# Nanobody variants against a bacterial cation transporter domain: what each substitution does at the interface

The target is a cation transporter from Desulfuromonadales, possibly one domain of it: MTETRKRQAITELFRVADYARIAHHIRGRIRIKFPLAAKKGLADIALESLAGQLPGVQHYRINGKNGSLVIDYDPAVIPCQMWERIINSAPEGRPALAEELLSIWTHSLEGEQA

The starting nanobody, numbered straight along the chain: QVQLQESGGGLVQAGGSLRLSCAASGRNVDKYGMGWFRQAPGKEREFVATVDAFFGTPVYADFVKGRFTLSRDNAKNMVYLQMNSLKPEDTAVYYCGAAGLSGSLRDPETYTYWGQGTQVTVSS

The two are predicted to dock like this:
């Protein structure tokens, strides 16, 4: 995945985060809820493909009826606090957060953890 | 890993109707956003209608103007495009796609799996 495509995905991730709320989060597993407004506001995004491409994501489940997304992830790849920082980010902090996520993503793709 | 096959194309008179079908097979096909695109000779592939996998919300190109209806049956792994009030301008090869990359469902670059296409010809 090229850096350009990673940056595009991160931009989409912040758009998704504007709708997202954390319903439950433990180390390695996060449940995200979307309000009804996300149904229209995110209709043009391949949200499932985005979730599956993020670094450290191992498995995800969707329930469109409830607006619920459950993600299982490797906390050694993406720190637990990163999910909360992304979802709760203000626009002013997003450029720095984007570079931090890009660094994590680039490291996870360039090197396999032994 | 996802295979797509379109059917239901053919020759129809202007004002007529056709129903296109897209049969999807493979692992986790219900997790993909799906789209119908069309390509006329000498033109680029253009967005017709899409449906996301998460909410199941259909989105249509402006030229559709209520004439086409997209539906998705995850139990059968089928996506349908009901095309009514067909015009000669609708003549094209219609492709079914599955979104394997992040991005806009309107953008053909988001789609990594495509069917072979089905010809729709609308005579005046």

The structures and the binding changes below all come from a structure prediction model; nothing here has been measured in the lab.

## The CDR3 tip and the start of CDR1

The first variant is L105W, made on the starting design, which serves as the reference until a variant is predicted to beat it. Leu105 sits in CDR3, where it packs against target Asp44, Ile45 and Ala46 and pairs backbone to backbone with Asp44. With L105W, the association of this binder with the target seems to deteriorate, by a large margin in the prediction. Trp105 has no reliably placed contacts. Tryptophan is much bulkier than leucine, so it may simply be too large for this spot.

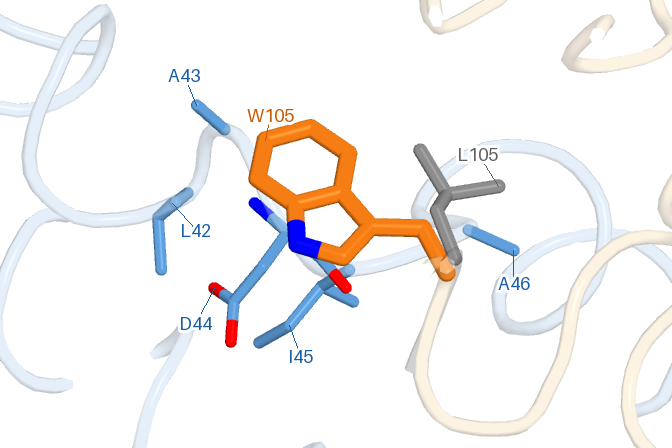
Close-up of L105W laid onto the earlier design's pose, with target Leu42, Ala43, Asp44, Ile45 and Ala46; old side chain gray, new one orange, target residues blue. In every panel, a dashed line is a polar contact in that particular model; some don't hold up in repeat predictions, and the text doesn't count them.

Next is N28D, in CDR1. Asn28 has no lasting contact with the target. For the N28D variant, predicted affinity for the target relative to the running best rises, plainly but not dramatically. Asp28 makes no steady contact either, and the one listed change is a loss: binder Leu101 no longer packs on target Arg5. The contacts don't explain the gain. N28D is carried forward into the reference.

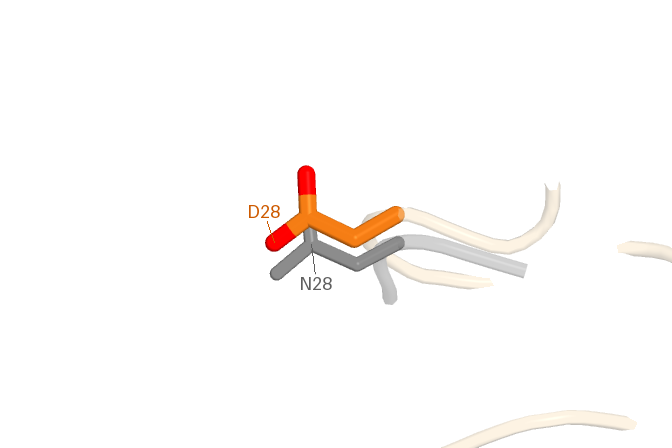
Close-up of N28D, where no target residue is close enough to be drawn.

G103I/L105I changes two CDR3 residues together. In the reference, the backbone of Gly103 hydrogen-bonds to target Glu12 and pairs with the backbone of Ala46, while Leu105 keeps its contacts with Asp44, Ile45 and Ala46. According to the structural model, G103I/L105I strongly decreases binding to the target. Neither isoleucine is placed with any confidence. One possible reason is that position 103 gains a bulky side chain where glycine had none, but the pair can't be separated here.

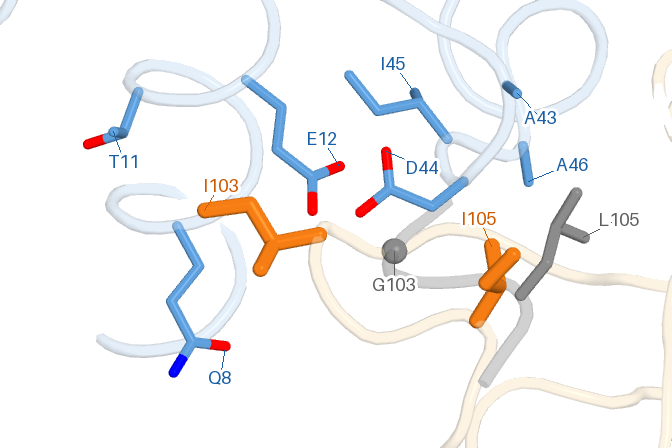
Close-up of G103I/L105I laid onto the earlier design's pose, with target Gln8, Thr11, Glu12, Ala43, Asp44, Ile45 and Ala46.

## Phe55, and CDR3 beside the target's helices

F55G/E109L touches two loops. Phe55, in CDR2, packs on target Phe34, Ala38 and Lys39; Glu109, in CDR3, forms a salt bridge with target Arg5. With F55G/E109L, the association of this binder with the target seems to deteriorate, and the predicted drop is large. The model no longer settles on a dependable arrangement for either residue. The variant gives up an aromatic side chain and a charge pair at once, and either loss could matter; this test doesn't say which does.

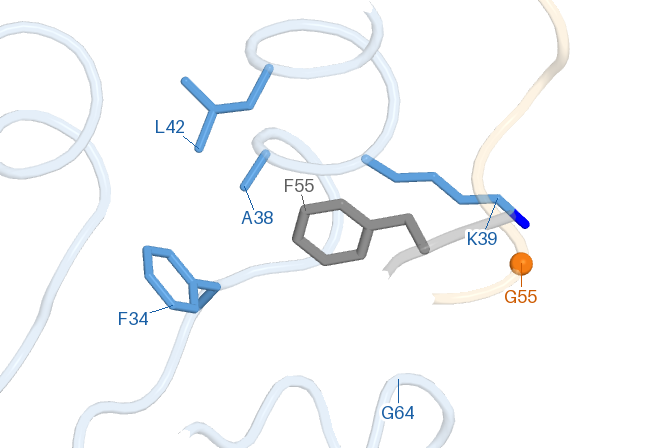
Close-up of F55G laid onto the earlier design's pose, with target Phe34, Ala38, Lys39, Leu42 and Gly64.

L105V returns to Leu105, still packed on Asp44, Ile45 and Ala46 and paired with the backbone of Asp44. For the L105V variant, predicted affinity for the target relative to the running best falls, though less severely than with L105W. Val105 keeps every one of those contacts. Elsewhere, binder Phe54 gains target Leu47, while binder Thr57 loses its side-chain hydrogen bond to the backbone of Lys39. Valine is smaller than leucine, so it probably offers less greasy surface to the same neighbors.

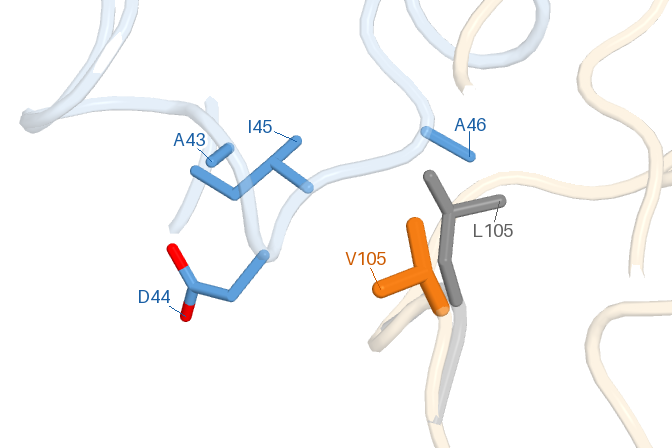
Close-up of L105V with target Ala43, Asp44, Ile45 and Ala46.

S102P is also in CDR3. Ser102 packs on target Leu50 and hydrogen-bonds to Gln53 through both its backbone and its side chain. According to the structural model, S102P increases binding to the target, and by a lot. Pro102 gives up both hydrogen bonds but packs on Met1, Ala9, Ser49, Leu50 and Gln53, and binder Phe54 picks up Leu47 and Gly64. The likely reason is that broader, mostly nonpolar contact outweighs the lost polar ones. The reference now carries N28D and S102P.

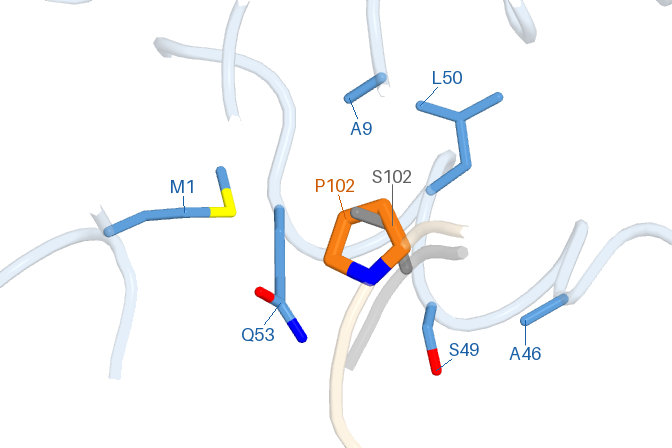
Close-up of S102P with target Met1, Ala9, Ala46, Ser49, Leu50 and Gln53.

## The far end of CDR3 and the acid in CDR2

T110F sits near the end of CDR3, where Thr110 only grazes target Ala46. With T110F, the association of this binder with the target seems to deteriorate in the prediction, by a moderate amount. Phe110 leaves Ala46 and comes only marginally near Gln8. A large aromatic side chain has been added without gaining any real packing, which may be why it doesn't pay.

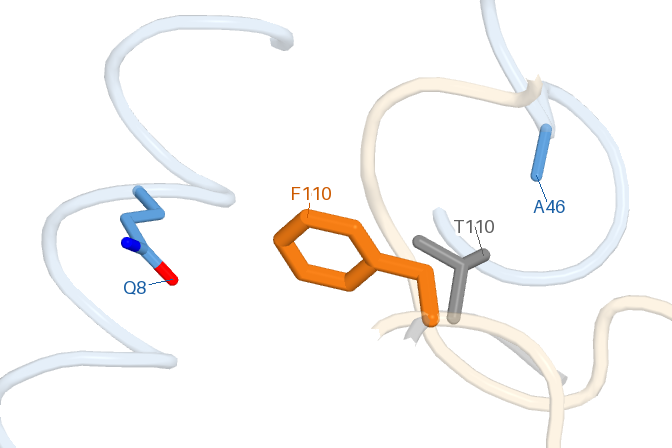
Close-up of T110F with target Gln8 and Ala46.

D52E lengthens an acid in CDR2. Asp52 lies at the margin of contact with target Ala43 and Ile45. For the D52E variant, predicted affinity for the target relative to the running best falls sharply. Glu52 does pack on Ala43, but it also comes close to target Glu48, and binder Phe54 loses Gly64. Two negative charges near each other repel, so the extra length is a plausible culprit.

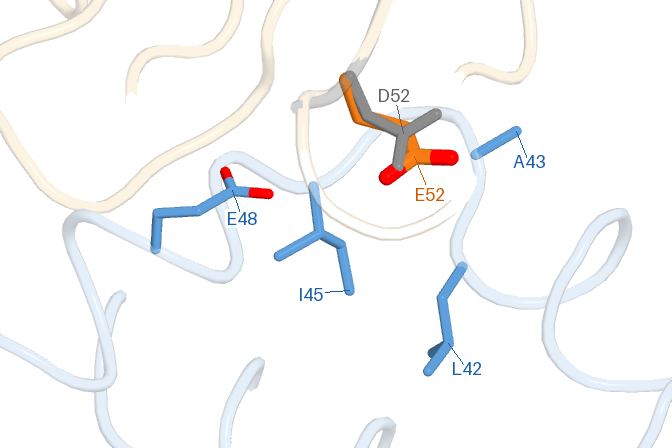
Close-up of D52E with target Leu42, Ala43, Ile45 and Glu48.

G103I now gets tested without a partner. In this reference, Gly103 pairs backbone to backbone with target Ala46. According to the structural model, G103I decreases binding to the target, again by a large margin. Ile103 packs on Arg5 and Gln8, and binder Glu109 also packs on Arg5, but the pairing with Ala46 is gone, as is the hydrogen bond from the backbone of binder Ala99 to Ser49. The new side chain probably needs room that glycine leaves free.

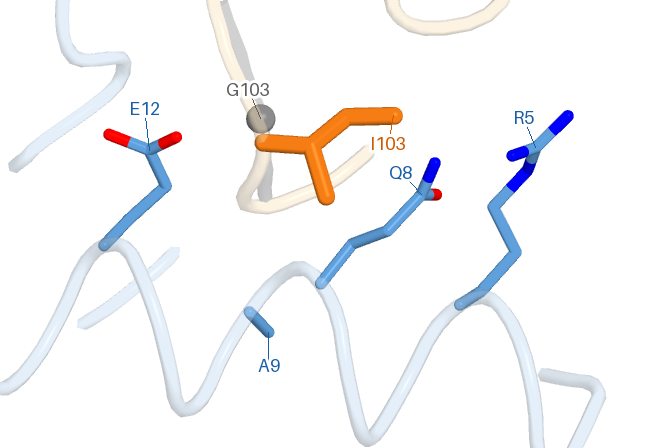
Close-up of G103I with target Arg5, Gln8, Ala9 and Glu12.

K31L/L105M pairs CDR1 with CDR3. Lys31 packs on target Tyr60; Leu105 has its usual contacts with Asp44, Ile45 and Ala46. With K31L/L105M, the association of this binder with the target seems to deteriorate, and the predicted loss is large. Yet Leu31 keeps Tyr60 and adds Ile62, and Met105 preserves all of leucine's contacts, including the backbone pairing. The contact list doesn't explain this result, and the two substitutions can't be told apart.

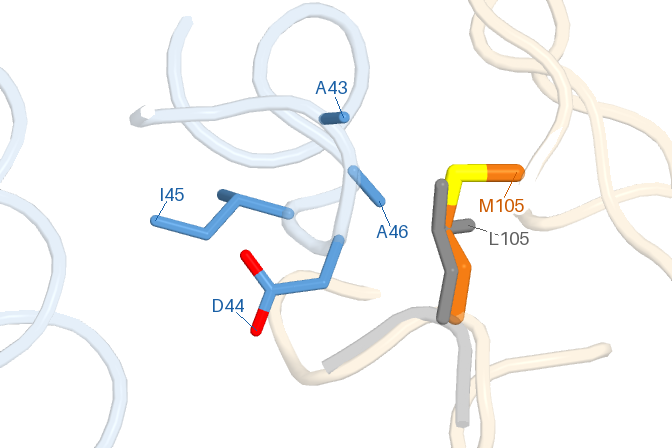
Close-up of L105M with target Ala43, Asp44, Ile45 and Ala46.

## The aromatic side of CDR2 and its neighbors

F54W/L101V combines CDR2 and CDR3. Phe54 packs on target Phe34, Leu47, Ile62, Gly64, Gly67, Ser68 and Leu69. Leu101 has only loose approaches to Met1, Arg5, Ala46, Ser49 and Gln53. For the F54W/L101V variant, predicted affinity for the target relative to the running best rises, by a plain margin. Trp54 trades the glycines and Ser68 for Glu48, Ala51 and Tyr60, keeping Phe34, Leu47, Ile62 and Leu69. Val101 stays loosely placed. Binder Asp52 now packs on Ala43 and Phe55 reaches Leu47 and Gly64, though Ala99 loses its bond to Ser49. Tryptophan's larger aromatic surface may help, but the pair shares the credit. Both join N28D and S102P in the reference.

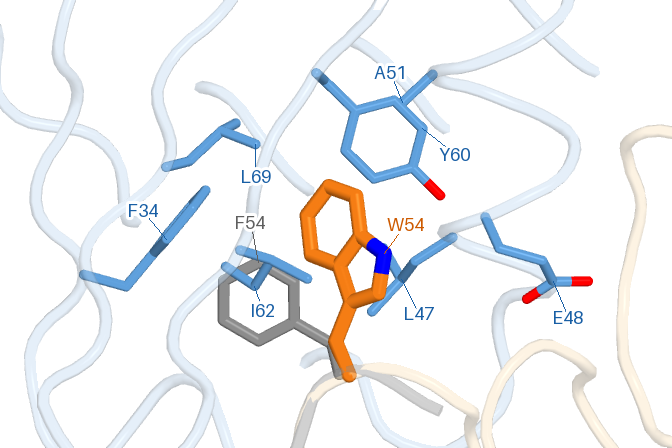
Close-up of F54W with target Phe34, Leu47, Glu48, Ala51, Tyr60, Ile62 and Leu69.

D52N/G103Q starts from Asp52 packed on target Ala43, and Gly103 bonded through its backbone to Glu12 and Ala46. According to the structural model, D52N/G103Q decreases binding to the target, by a moderate amount. This happens despite new contacts: the Asn52 side chain hydrogen-bonds to the backbone of Leu42 and Ala43, and Gln103 packs on Arg5 and Gln8, bonds to the backbone of Arg5 and keeps the Ala46 pairing. The bond to Glu12 is lost. A side chain at 103 may again cost more than it brings, but D52N could contribute.

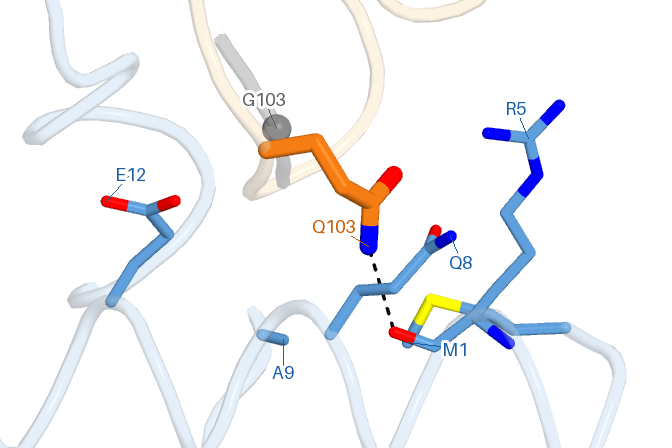
Close-up of G103Q with target Met1, Arg5, Gln8, Ala9 and Glu12.

Y32R/G100R adds two positive charges. Tyr32, in CDR1, is only marginally near target Glu48; Gly100, in CDR3, hydrogen-bonds to Gln53 through its backbone. With Y32R/G100R, the association of this binder with the target seems to deteriorate, plainly rather than drastically, in the prediction. Arg32 gets no firmer hold on Glu48. Arg100 keeps the Gln53 bond and adds one to Ser49, also through its backbone. In CDR2, Asp52 loses Ala43 and Ala53 loses Glu48. Those losses fit the decline but don't show which arginine is responsible.

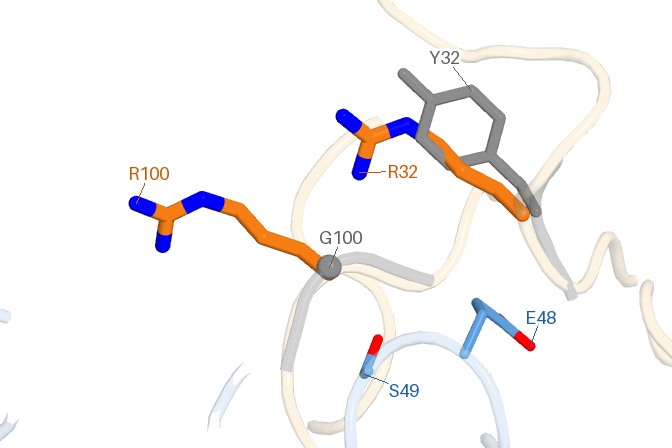
Close-up of Y32R/G100R with target Glu48 and Ser49.

L105F puts an aromatic ring where Leu105 packs on target Asp44, Ile45 and Ala46. For the L105F variant, predicted affinity for the target relative to the running best falls moderately. Phe105 reproduces the same contacts and backbone pairing, and binder Val101 gains a backbone bond to Ser49. However, Asp52 loses Ala43, Phe55 loses Ala38 and Pro102 loses Ala9. The larger ring may disturb its surroundings slightly.

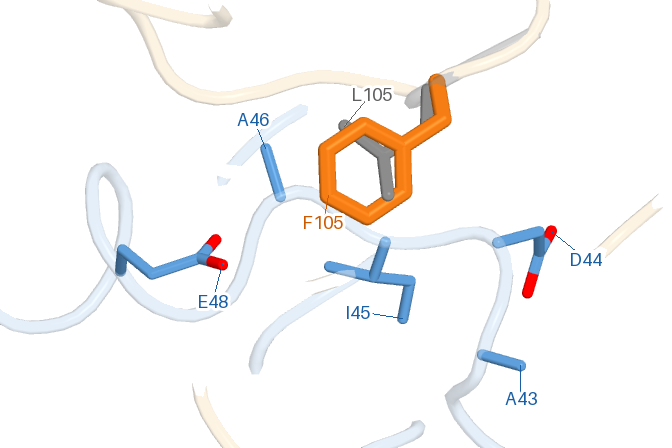
Close-up of L105F with target Ala43, Asp44, Ile45, Ala46 and Glu48.

W54F/T110I takes position 54 back to phenylalanine. Trp54 packs on target Phe34, Leu47, Glu48, Ala51, Tyr60, Ile62 and Leu69, while Thr110 is only loosely near Arg5 and Ala46. According to the structural model, W54F/T110I decreases binding to the target, by a plain margin. Phe54 loses Glu48, Ala51 and Tyr60 and returns to Gly64, Gly67 and Ser68; Asp52 and Phe55 also lose contacts. Ile110 stays as loosely placed as threonine. The smaller aromatic surface at 54 is a reasonable suspect, though T110I isn't cleared.

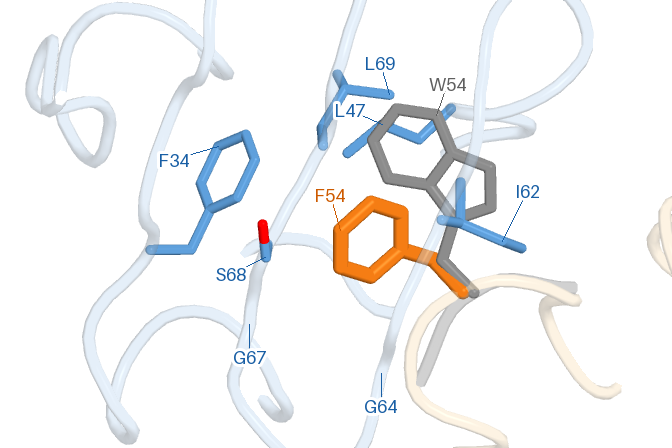
Close-up of W54F with target Phe34, Leu47, Ile62, Gly64, Gly67, Ser68 and Leu69.

## Gly103, Asp52 and Phe55

G103D gives an acidic side chain to Gly103, whose backbone bonds to target Glu12 and Ala46. With G103D, the association of this binder with the target seems to deteriorate severely in the prediction. The binder is modelled in a different pose, with Asp103 merely near Ala96. Adding a side chain where glycine has none probably disfavors the original arrangement.

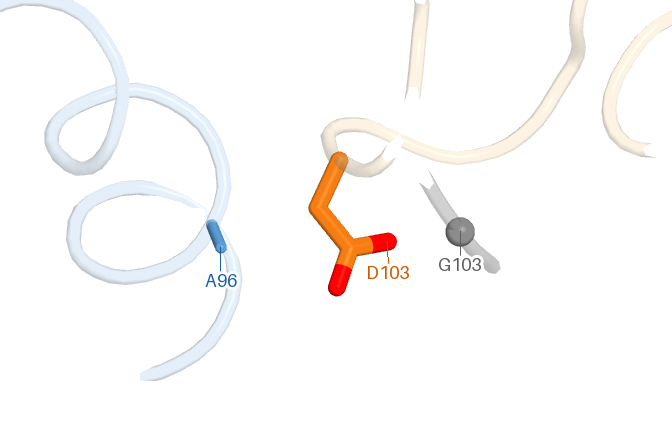
Close-up of G103D, with the old binder laid onto the new pose and target Ala96 drawn.

G103N tries a similar-sized side chain without the charge, replacing the same glycine and its backbone bonds to target Glu12 and Ala46. For the G103N variant, predicted affinity for the target relative to the running best falls, again by a large margin. No trustworthy placement emerges for Asn103. Since the neutral side chain also fails in the model, added size is a likelier common cause than charge.

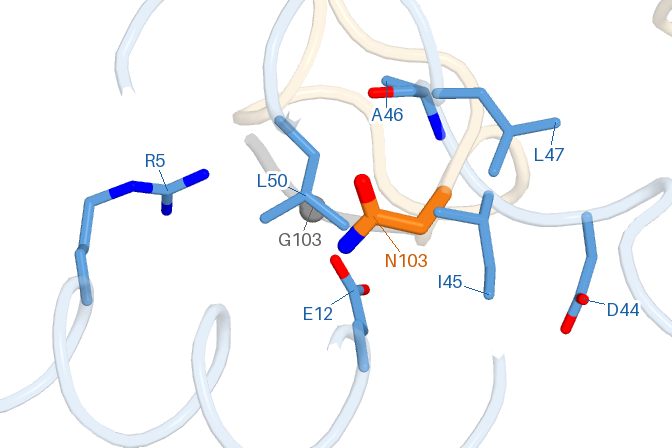
Close-up of G103N laid onto the earlier design's pose, with target Arg5, Glu12, Asp44, Ile45, Ala46, Leu47 and Leu50.

D52E returns in the newer reference, where Asp52 packs on target Ala43. According to the structural model, D52E decreases binding to the target, and the loss is large here too. This time Glu52 can't be placed reliably, so there are no contacts to interpret. The longer acid remains the simplest suspect.

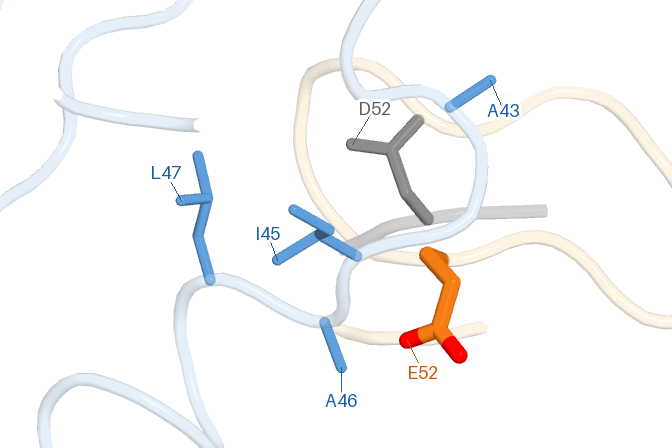
Close-up of D52E with target Ala43, Ile45, Ala46 and Leu47.

F55D replaces Phe55, which packs on target Phe34, Ala38, Lys39, Leu47 and Gly64. With F55D, the association of this binder with the target seems to deteriorate, by a large predicted margin. Asp55 has no dependable position. A small, charged side chain is a poor substitute for an aromatic one among largely nonpolar neighbors, and the nearby Lys39 evidently doesn't compensate in the model.

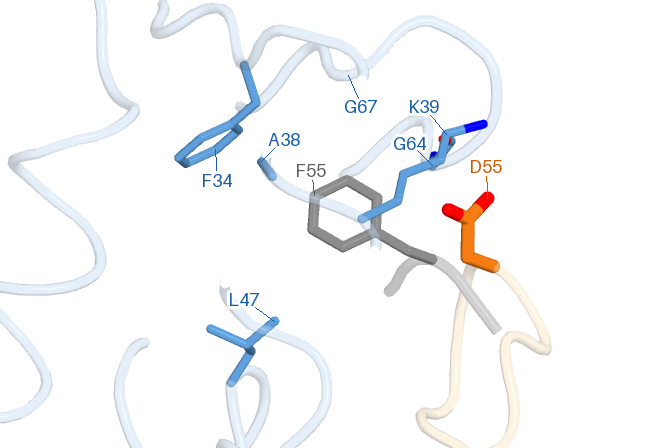
Close-up of F55D laid onto the earlier design's pose, with target Phe34, Ala38, Lys39, Leu47, Gly64 and Gly67.

## The final design

The overall best is the reference carrying N28D, F54W, L101V and S102P, predicted to bind far better than the starting nanobody.

The final sequence: QVQLQESGGGLVQAGGSLRLSCAASGRDVDKYGMGWFRQAPGKEREFVATVDAWFGTPVYADFVKGRFTLSRDNAKNMVYLQMNSLKPEDTAVYYCGAAGVPGSLRDPETYTYWGQGTQVTVSS

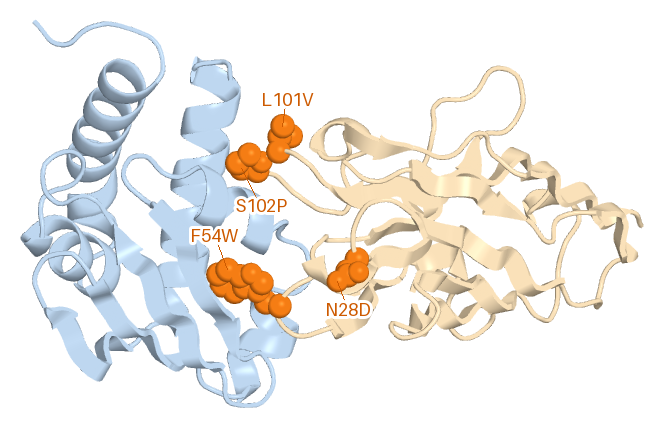
The whole final complex, target pale blue and binder pale orange, with the side chains that differ from the start as orange spheres.

## What this target wants from a binder

The predictions favor broad aromatic side chains from CDR2 against the target's Phe34, Leu47, Ile62 and Leu69. Tryptophan at 54 looks preferable to phenylalanine, though both comparisons included a second substitution. Phenylalanine at 55 should stay: aspartate there is predicted to be very costly, and glycine fares badly alongside E109L. At 52, keep the short aspartate and avoid glutamate.

In CDR3, proline at 102 is the clearest gain, offering compact nonpolar contact beside Met1, Ala9 and Leu50. Position 103 wants glycine: isoleucine, aspartate and asparagine each hurt on their own, and glutamine does no better in a pair. Position 105 wants leucine. Valine, phenylalanine and tryptophan are all predicted to be worse, even though the first two keep its contacts, so a matching contact list is no guarantee. Glu109 is worth keeping for its salt bridge with Arg5, although its loss was never tested alone. Avoid bulk at 110 that finds nothing to pack against. The benefit of aspartate at 28 is predicted but unexplained, so it is the hardest lesson to carry to another binder.